# Tuning a minibinder against a HEPN domain

The starting design was an 84-residue minibinder built from β-strands and loops. Its target was a SAV-6107-like HEPN domain-containing protein from an Actinomycetota bacterium, possibly just one domain of that protein.

Target sequence: MTSVVLTRAGKDLLRTALIALDDAYQAPTAADRYVAAHVAALRAGAALLATRAKPTRSSRIRSVWQMLPTIAPELQEWCTYFALIGQRRVFVEIGREHVTQRQADDLMRDAEAFTEQIAGILGVGLPIPSTWRTAG

Starting binder: MEKEYTWTPVKVKYNGKEEDALASLEYDPETKTTGVSVILDEMFIDLPVTPNNKETFKVLDYKVDVFLDSKKGTLSVEIIEEEQ

Co-folded model of the target and the binder:
Amino acid sequence: MTSVVLTRAGKDLLRTALIALDDAYQAPTAADRYVAAHVAALRAGAALLATRAKPTRSSRIRSVWQMLPTIAPELQEWCTYFALIGQRRVFVEIGREHVTQRQADDLMRDAEAFTEQIAGILGVGLPIPSTWRTAG
Amino acid sequence: MEKEYTWTPVKVKYNGKEEDALASLEYDPETKTTGVSVILDEMFIDLPVTPNNKETFKVLDYKVDVFLDSKKGTLSVEIIEEEQ
């Protein structure tokens, strides 16, 4: 693991990722769980970007999932996966695509694993003290 | 230049609505511009901003209006999705 200095914004984003994981755990429907789990992964990825991103001298708009592998190549497979999930999430949110409870639960566990790996890269031990420390 | 980035919570306008985002500024003395980075949801936005100058960037399908007031220390960003 490379040494990365955790910024205040990165720490705050990591906290919001944990809150989103709790939202996924408590979600009343598979669709809500699916969406909350993806949001959690997004916020974890953004926490890492917030510690290392440098502006370029050209104007650009890029996806978080495209940026992360440039600073943490070991996350490439996760980023490919969550980018595809993000595309599907759009249709889930508007009710045009169904997700099963198993699919939502799997995504929630993937988002947890991704968040843990991000915390490890940032040098932060899990669990982070939070209100989501509930029994499953 | 520096050793550590500081990302600050900011409000930006996206299609006319205020949204929560994170912004980071880094001055480049070689070009006399400030690199402005904004994270808004999945979007990571980079702009080479000239301080105290109203600028419009066209990037992909977006128009981004930006003004960095270096005297007040404030940043204004409005993002409009073009061609609906």

The binder's fourth strand lay alongside a target strand, with F44 and D46 forming backbone hydrogen bonds to target R62 and R60. Nearby, binder E42 reached target V64 and W65, while M43, I45, V59, L60 and Y62 gathered around target I61. Near the binder's N-terminus, W7 rested against target A9 and A50, and Y5 against target A53 and K54.

Nothing here was made or tested in a lab, so every structure and binding effect is a prediction. Each candidate introduced substitutions into the parent, the best design up to that point.

## 1. D46I

D46I was predicted to diminish binding sharply. On the binder's fourth strand, isoleucine kept the backbone hydrogen bond to target R60 but could not replace aspartate's salt bridge with target R62. Binder Y5 also lost touch with target A53. Since this substitution came alone, it suggests that the charge pair mattered beyond the strand pairing itself. The starting design remained the parent.

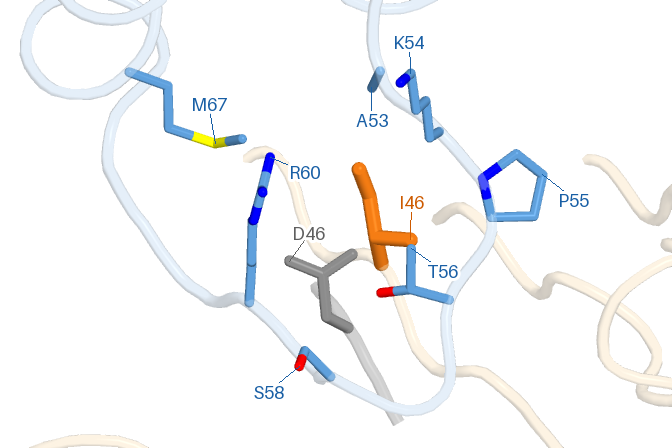
D46I near target T56, S58 and R60, with the old side chain in gray, the new one in orange and target residues in blue. Here and below, any dashes link polar atoms that lie close in one sampled model; a bond that most other predictions lack is treated as absent in the text.

## 2. W7P + G35P + F44Y

With W7P + G35P + F44Y, predicted affinity increased. In its loop, P7 gave up tryptophan's hydrogen bond to the target A50 backbone but added contacts with target L13 and T51. On the third strand, P35 nestled against target P55, T56 and R57, where glycine had only grazed P55. Y44 kept phenylalanine's contacts.

Binder Y5 also gained a backbone hydrogen bond to target T51, and binder E4 a salt bridge with target R52. The compact, rigid prolines may have let the surfaces fit more closely, though no substitution was tested alone. This candidate became the parent.

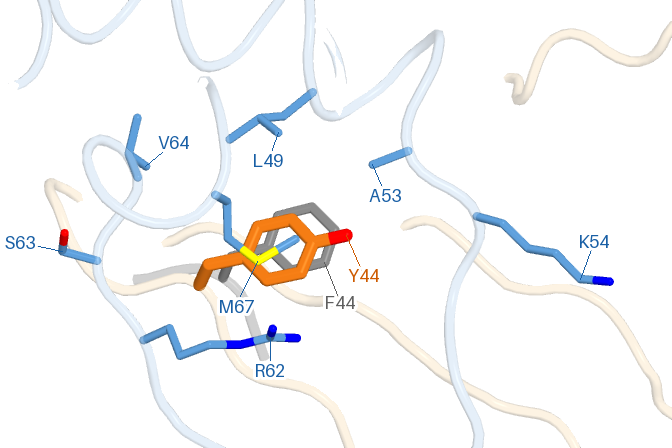
F44Y beside target L49, A53, R62 and M67.

## 3. Y5F + S37M + E42L

Y5F + S37M + E42L was far less likely to bind, by the model, which could not place it reliably on the target. In the parent, binder Y5 had lain along target residues T51 through P55, S37 had touched target P55, and E42 had hydrogen-bonded to target W65. Leucine has no side-chain hydrogen-bond acceptor, making E42L one suspect of the three. The parent was kept.

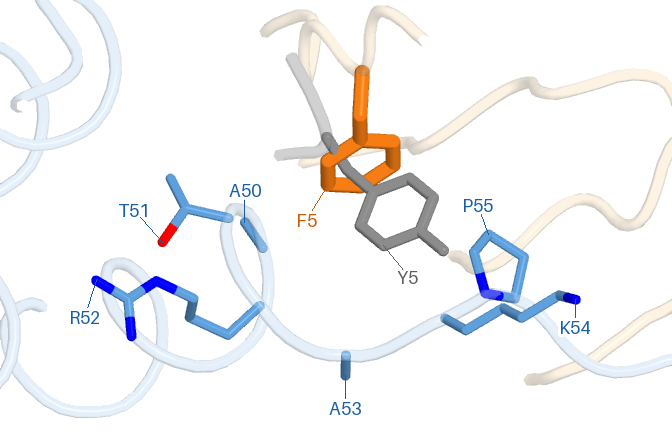
Y5F, laid onto the parent's pose, beside target residues A50 through P55.

## 4. P35V + E42R

The predicted effect of P35V + E42R was strongly negative, and the binder's position was too uncertain to read new contacts. Valine replaced the proline that had fitted against the target's P55–R57 loop. Arginine put a long, positive side chain where glutamate had met target L42 and W65. Either could have spoiled the fit, and neither was carried forward.

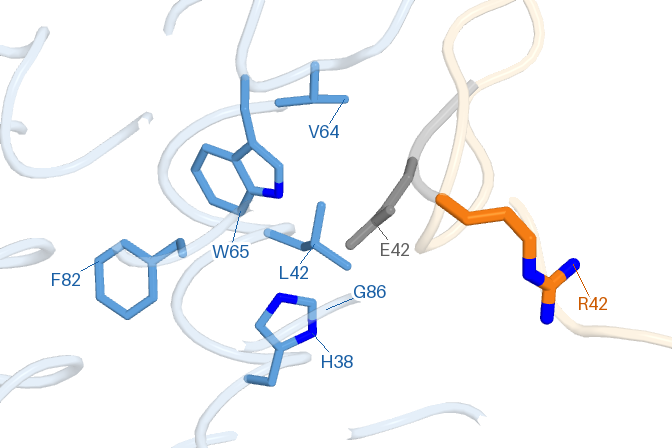
E42R among target H38, L42, V64, W65, F82 and G86.

## 5. E26N + D41P + F57L

E26N + D41P + F57L was expected to be a much weaker binder and was dropped. N26 gained a hydrogen bond to the target P55 backbone, and L57, like phenylalanine, only brushed target S59. Proline at binder loop position 41 removed a salt bridge with target R89, and the link from binder E4 to target R52 also vanished. The lost charge pairs, or a constrained backbone next to binder E42, may have outweighed the new bond.

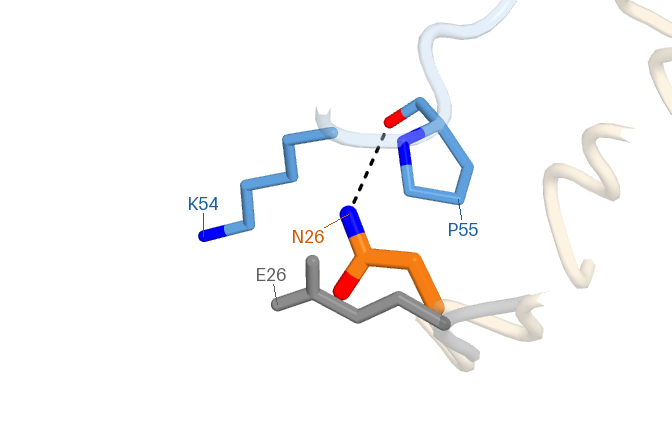
E26N next to target K54 and P55.

## 6. Y5I + L47I

Predicted affinity decreased with Y5I + L47I, so the parent stayed. Binder Y5 had stretched along target T51 through P55 and made a backbone hydrogen bond to T51, whereas isoleucine held no lasting contact. The neighboring E4 and P7 lost their contacts with target R52 and T51. Binder position 47 was marginal with either side chain, so the loosened N-terminal loop seemed the likelier cause.

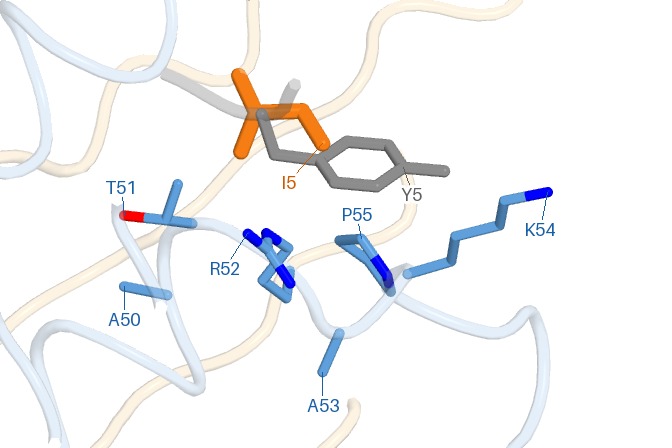
Y5I alongside target residues A50 through P55.

## 7. Y44L + V59A

Y44L + V59A was predicted to diminish binding greatly and was not kept. Binder L44 preserved the backbone bond to target R62 and touched target L49 and A50, but lost target A53 and M67. On the binder's fifth strand, A59 reached only target I61, where valine had also covered S59 and R60. The binder moved, and Y5 came away from target T51. Both smaller side chains probably left the interface underfilled.

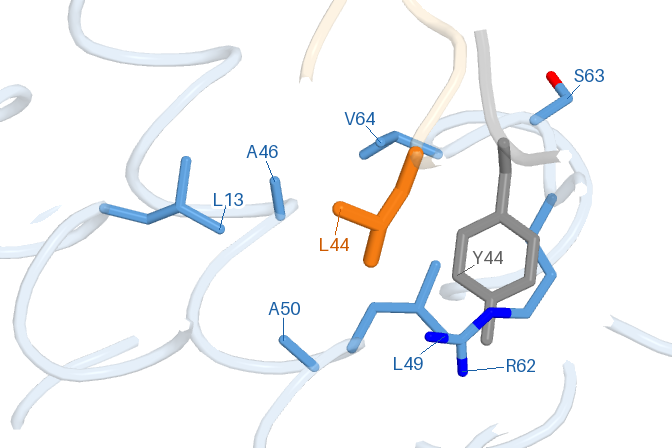
Y44L near target A46, L49, A50 and R62.

## 8. P35T + E42L

By the model, P35T + E42L was much less likely to bind, and no dependable bound arrangement emerged. It removed the proline facing target P55–R57 and the glutamate facing target W65. Every replacement of binder E42 so far had ended this way, pointing to a need for its carboxylate, although other substitutions always came with it. The parent was unchanged.

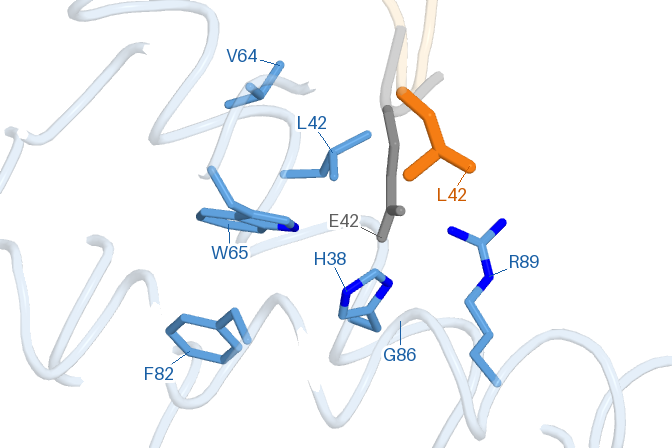
E42L with target H38, L42, V64, W65 and R89 nearby.

## 9. E26D + M43K + F57S

E26D + M43K + F57S left predicted affinity about the same. Binder D26 formed a salt bridge with target K54, and S57 a hydrogen bond with target S59. K43 still leaned on target I61, presumably using its hydrocarbon stem much as methionine had. The new polar contacts brought no net benefit, perhaps because exposed groups are already well satisfied by water. The parent was retained.

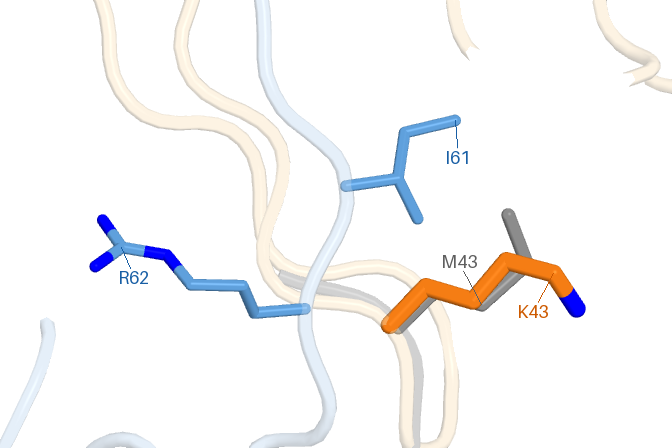
M43K beside target I61 and R62.

## 10. S24W + D28S

S24W + D28S was predicted to boost binding. On the binder's second strand, serine had offered a hydrogen bond to the target A50 backbone. Tryptophan spread across target L49, A50 and P55 and bonded to the backbone of target A53 instead. Its broad ring and NH donor appeared well suited to a nonpolar patch with an available carbonyl.

Meanwhile, binder S28 gave up a salt bridge with target R57. The tryptophan was the more plausible source of the gain, but the two were not separated. Both entered the new parent.

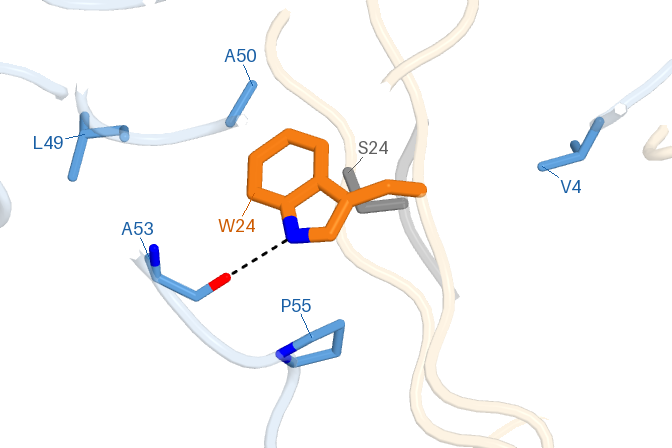
S24W by target L49, A50, A53 and P55.

## 11. Y14F

The predicted effect of Y14F was essentially neutral. Neither residue at this position on the binder's first strand made sustained contact with the target, so removing the hydroxyl had little to disturb. Binder L60 slipped off target I61 without evident cost. The parent kept its tyrosine.

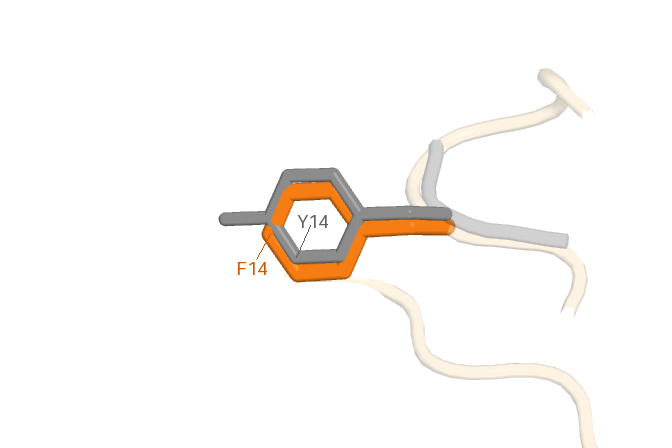
Y14F, with no target residue close enough to be drawn.

## 12. E2I + V10W + L25V

With E2I + V10W + L25V, predicted affinity fell steeply, and all three were discarded. Binder positions 2 and 10 had no persistent target contact before or after, and position 25 lost only a glancing touch on target P55. Yet the binder settled differently: W24 lost target P55 and its bond to A53, meeting A9 and L13 instead. The effect was probably indirect, and the contacts did not reveal which substitution caused it.

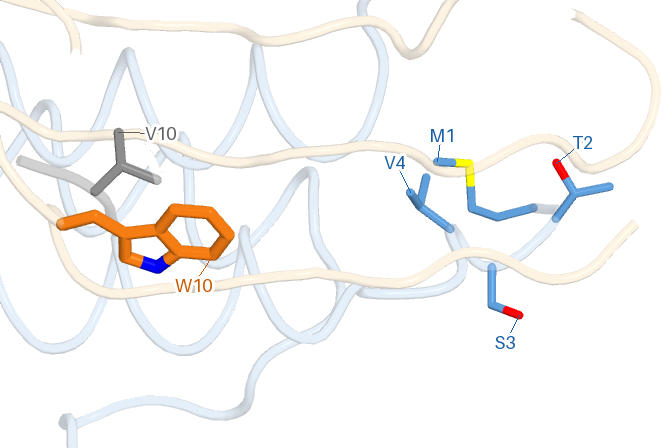
V10W near target M1, T2, S3 and V4.

## 13. V59A + Y62M

V59A + Y62M was expected to be a far weaker binder. Alanine again lost target S59 and R60, keeping only I61. On the binder's sixth strand, M62 still touched target I61, as tyrosine had. Two large setbacks sharing V59A suggested that alanine was too small here, though losing the aromatic ring may have contributed. The parent stood.

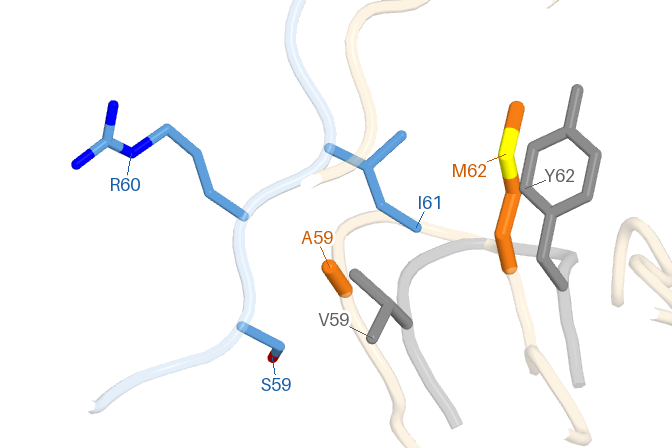
V59A + Y62M facing target S59, R60 and I61.

## 14. A23Y

A23Y was more likely to bind, by the model, and became the parent. Neither alanine nor tyrosine at this second-strand position engaged the target consistently, and the only other change was a lost contact between binder L60 and target I61. The contacts did not explain the gain. Tyrosine generally favors β-strands more than alanine does, so it might have steadied the strand carrying W24.

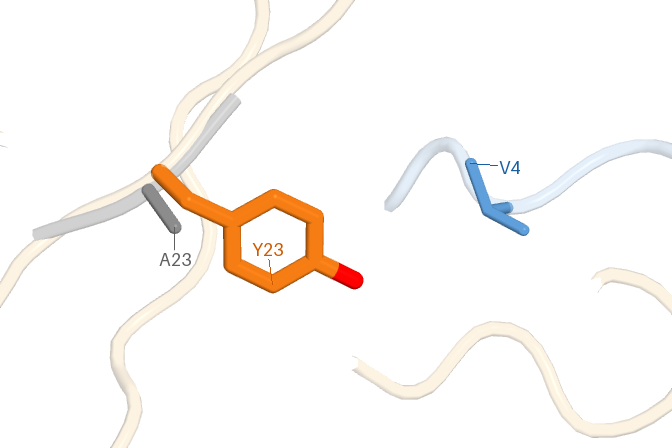
A23Y with target V4 nearby.

## 15. L22Y + V59I

Predicted affinity hardly moved with L22Y + V59I. Binder Y22 kept leucine's contact with target L13, and I59 covered target S59, R60 and I61 just as valine had. Unlike alanine, isoleucine apparently preserved the branched bulk this spot needed. A new salt bridge from binder E26 to target K54 brought no clear advantage, and the parent stayed.

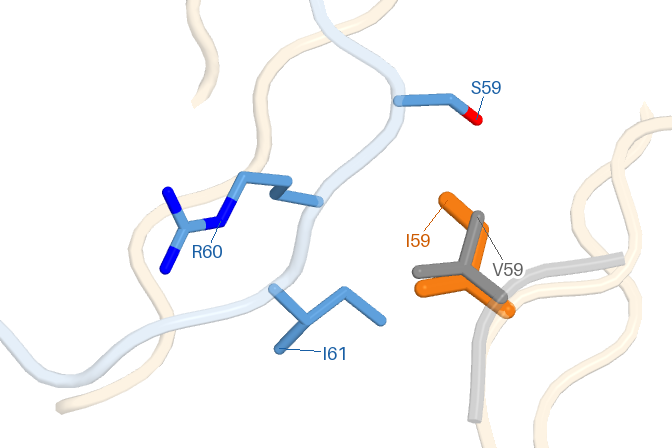
V59I against target S59, R60 and I61.

## 16. M43F + D46E

M43F + D46E had a large negative predicted effect and was not adopted. Binder F43 still contacted target I61. E46 kept the backbone bond to target R60 and touched T56, but lost the salt bridge with target R62 despite retaining its charge. The binder repositioned, pulling P7, L22 and W24 away from target A50, L13 and L49, respectively. Together with D46I, this suggested that both length and charge mattered at position 46, although M43F could share the blame.

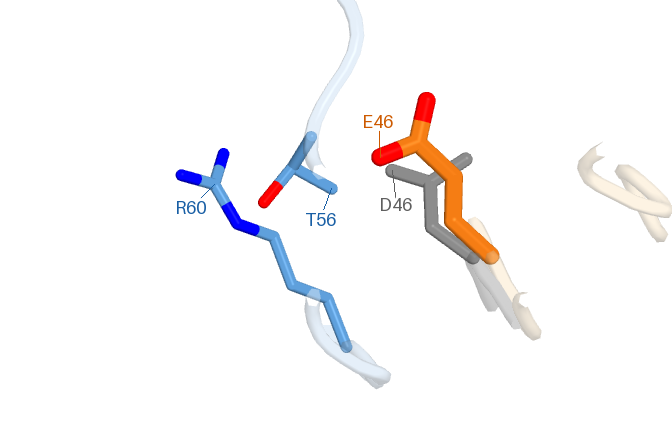
D46E near target T56 and R60, with the parent laid onto the new pose.

## The final design and what the target favors

The best design was candidate 14, carrying W7P + A23Y + S24W + D28S + G35P + F44Y. It had a confidently modelled interface and was expected to be a much stronger binder than the starting design.

Final binder: MEKEYTPTPVKVKYNGKEEDALYWLEYSPETKTTPVSVILDEMYIDLPVTPNNKETFKVLDYKVDVFLDSKKGTLSVEIIEEEQ

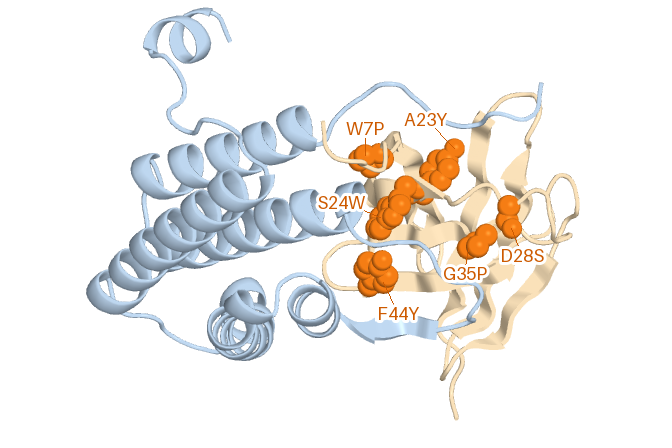
The final complex, with the target in pale blue, the binder in pale orange and side chains that differ from the start as orange spheres.

The predictions favor a binder strand paired with the target's R60–R62 edge and secured at both ends by acidic residues. Binder D46 supplies a short, negative side chain for target R62, the best-isolated preference here. Binder E42 hydrogen-bonds to target H38 and W65, though it was only ever replaced alongside other residues.

Around that strand, the model favors well-filled surfaces: an aromatic residue at binder position 44 against target L49 and M67, valine or isoleucine at 59 over target S59–I61, and tryptophan at 24 across target L49, A50 and P55. Binder Y5 lines target T51–P55, while prolines at 7 and 35 fit beside target A50 and P55–R57. Tyrosine at 23 is favored for reasons that remain unclear.

The predictions argue against replacing either acidic anchor, shrinking binder positions 5, 44 or 59, or putting proline at 41, though most of that evidence comes from combined substitutions. They also give little reason to add peripheral salt bridges, such as one to target K54, for their own sake.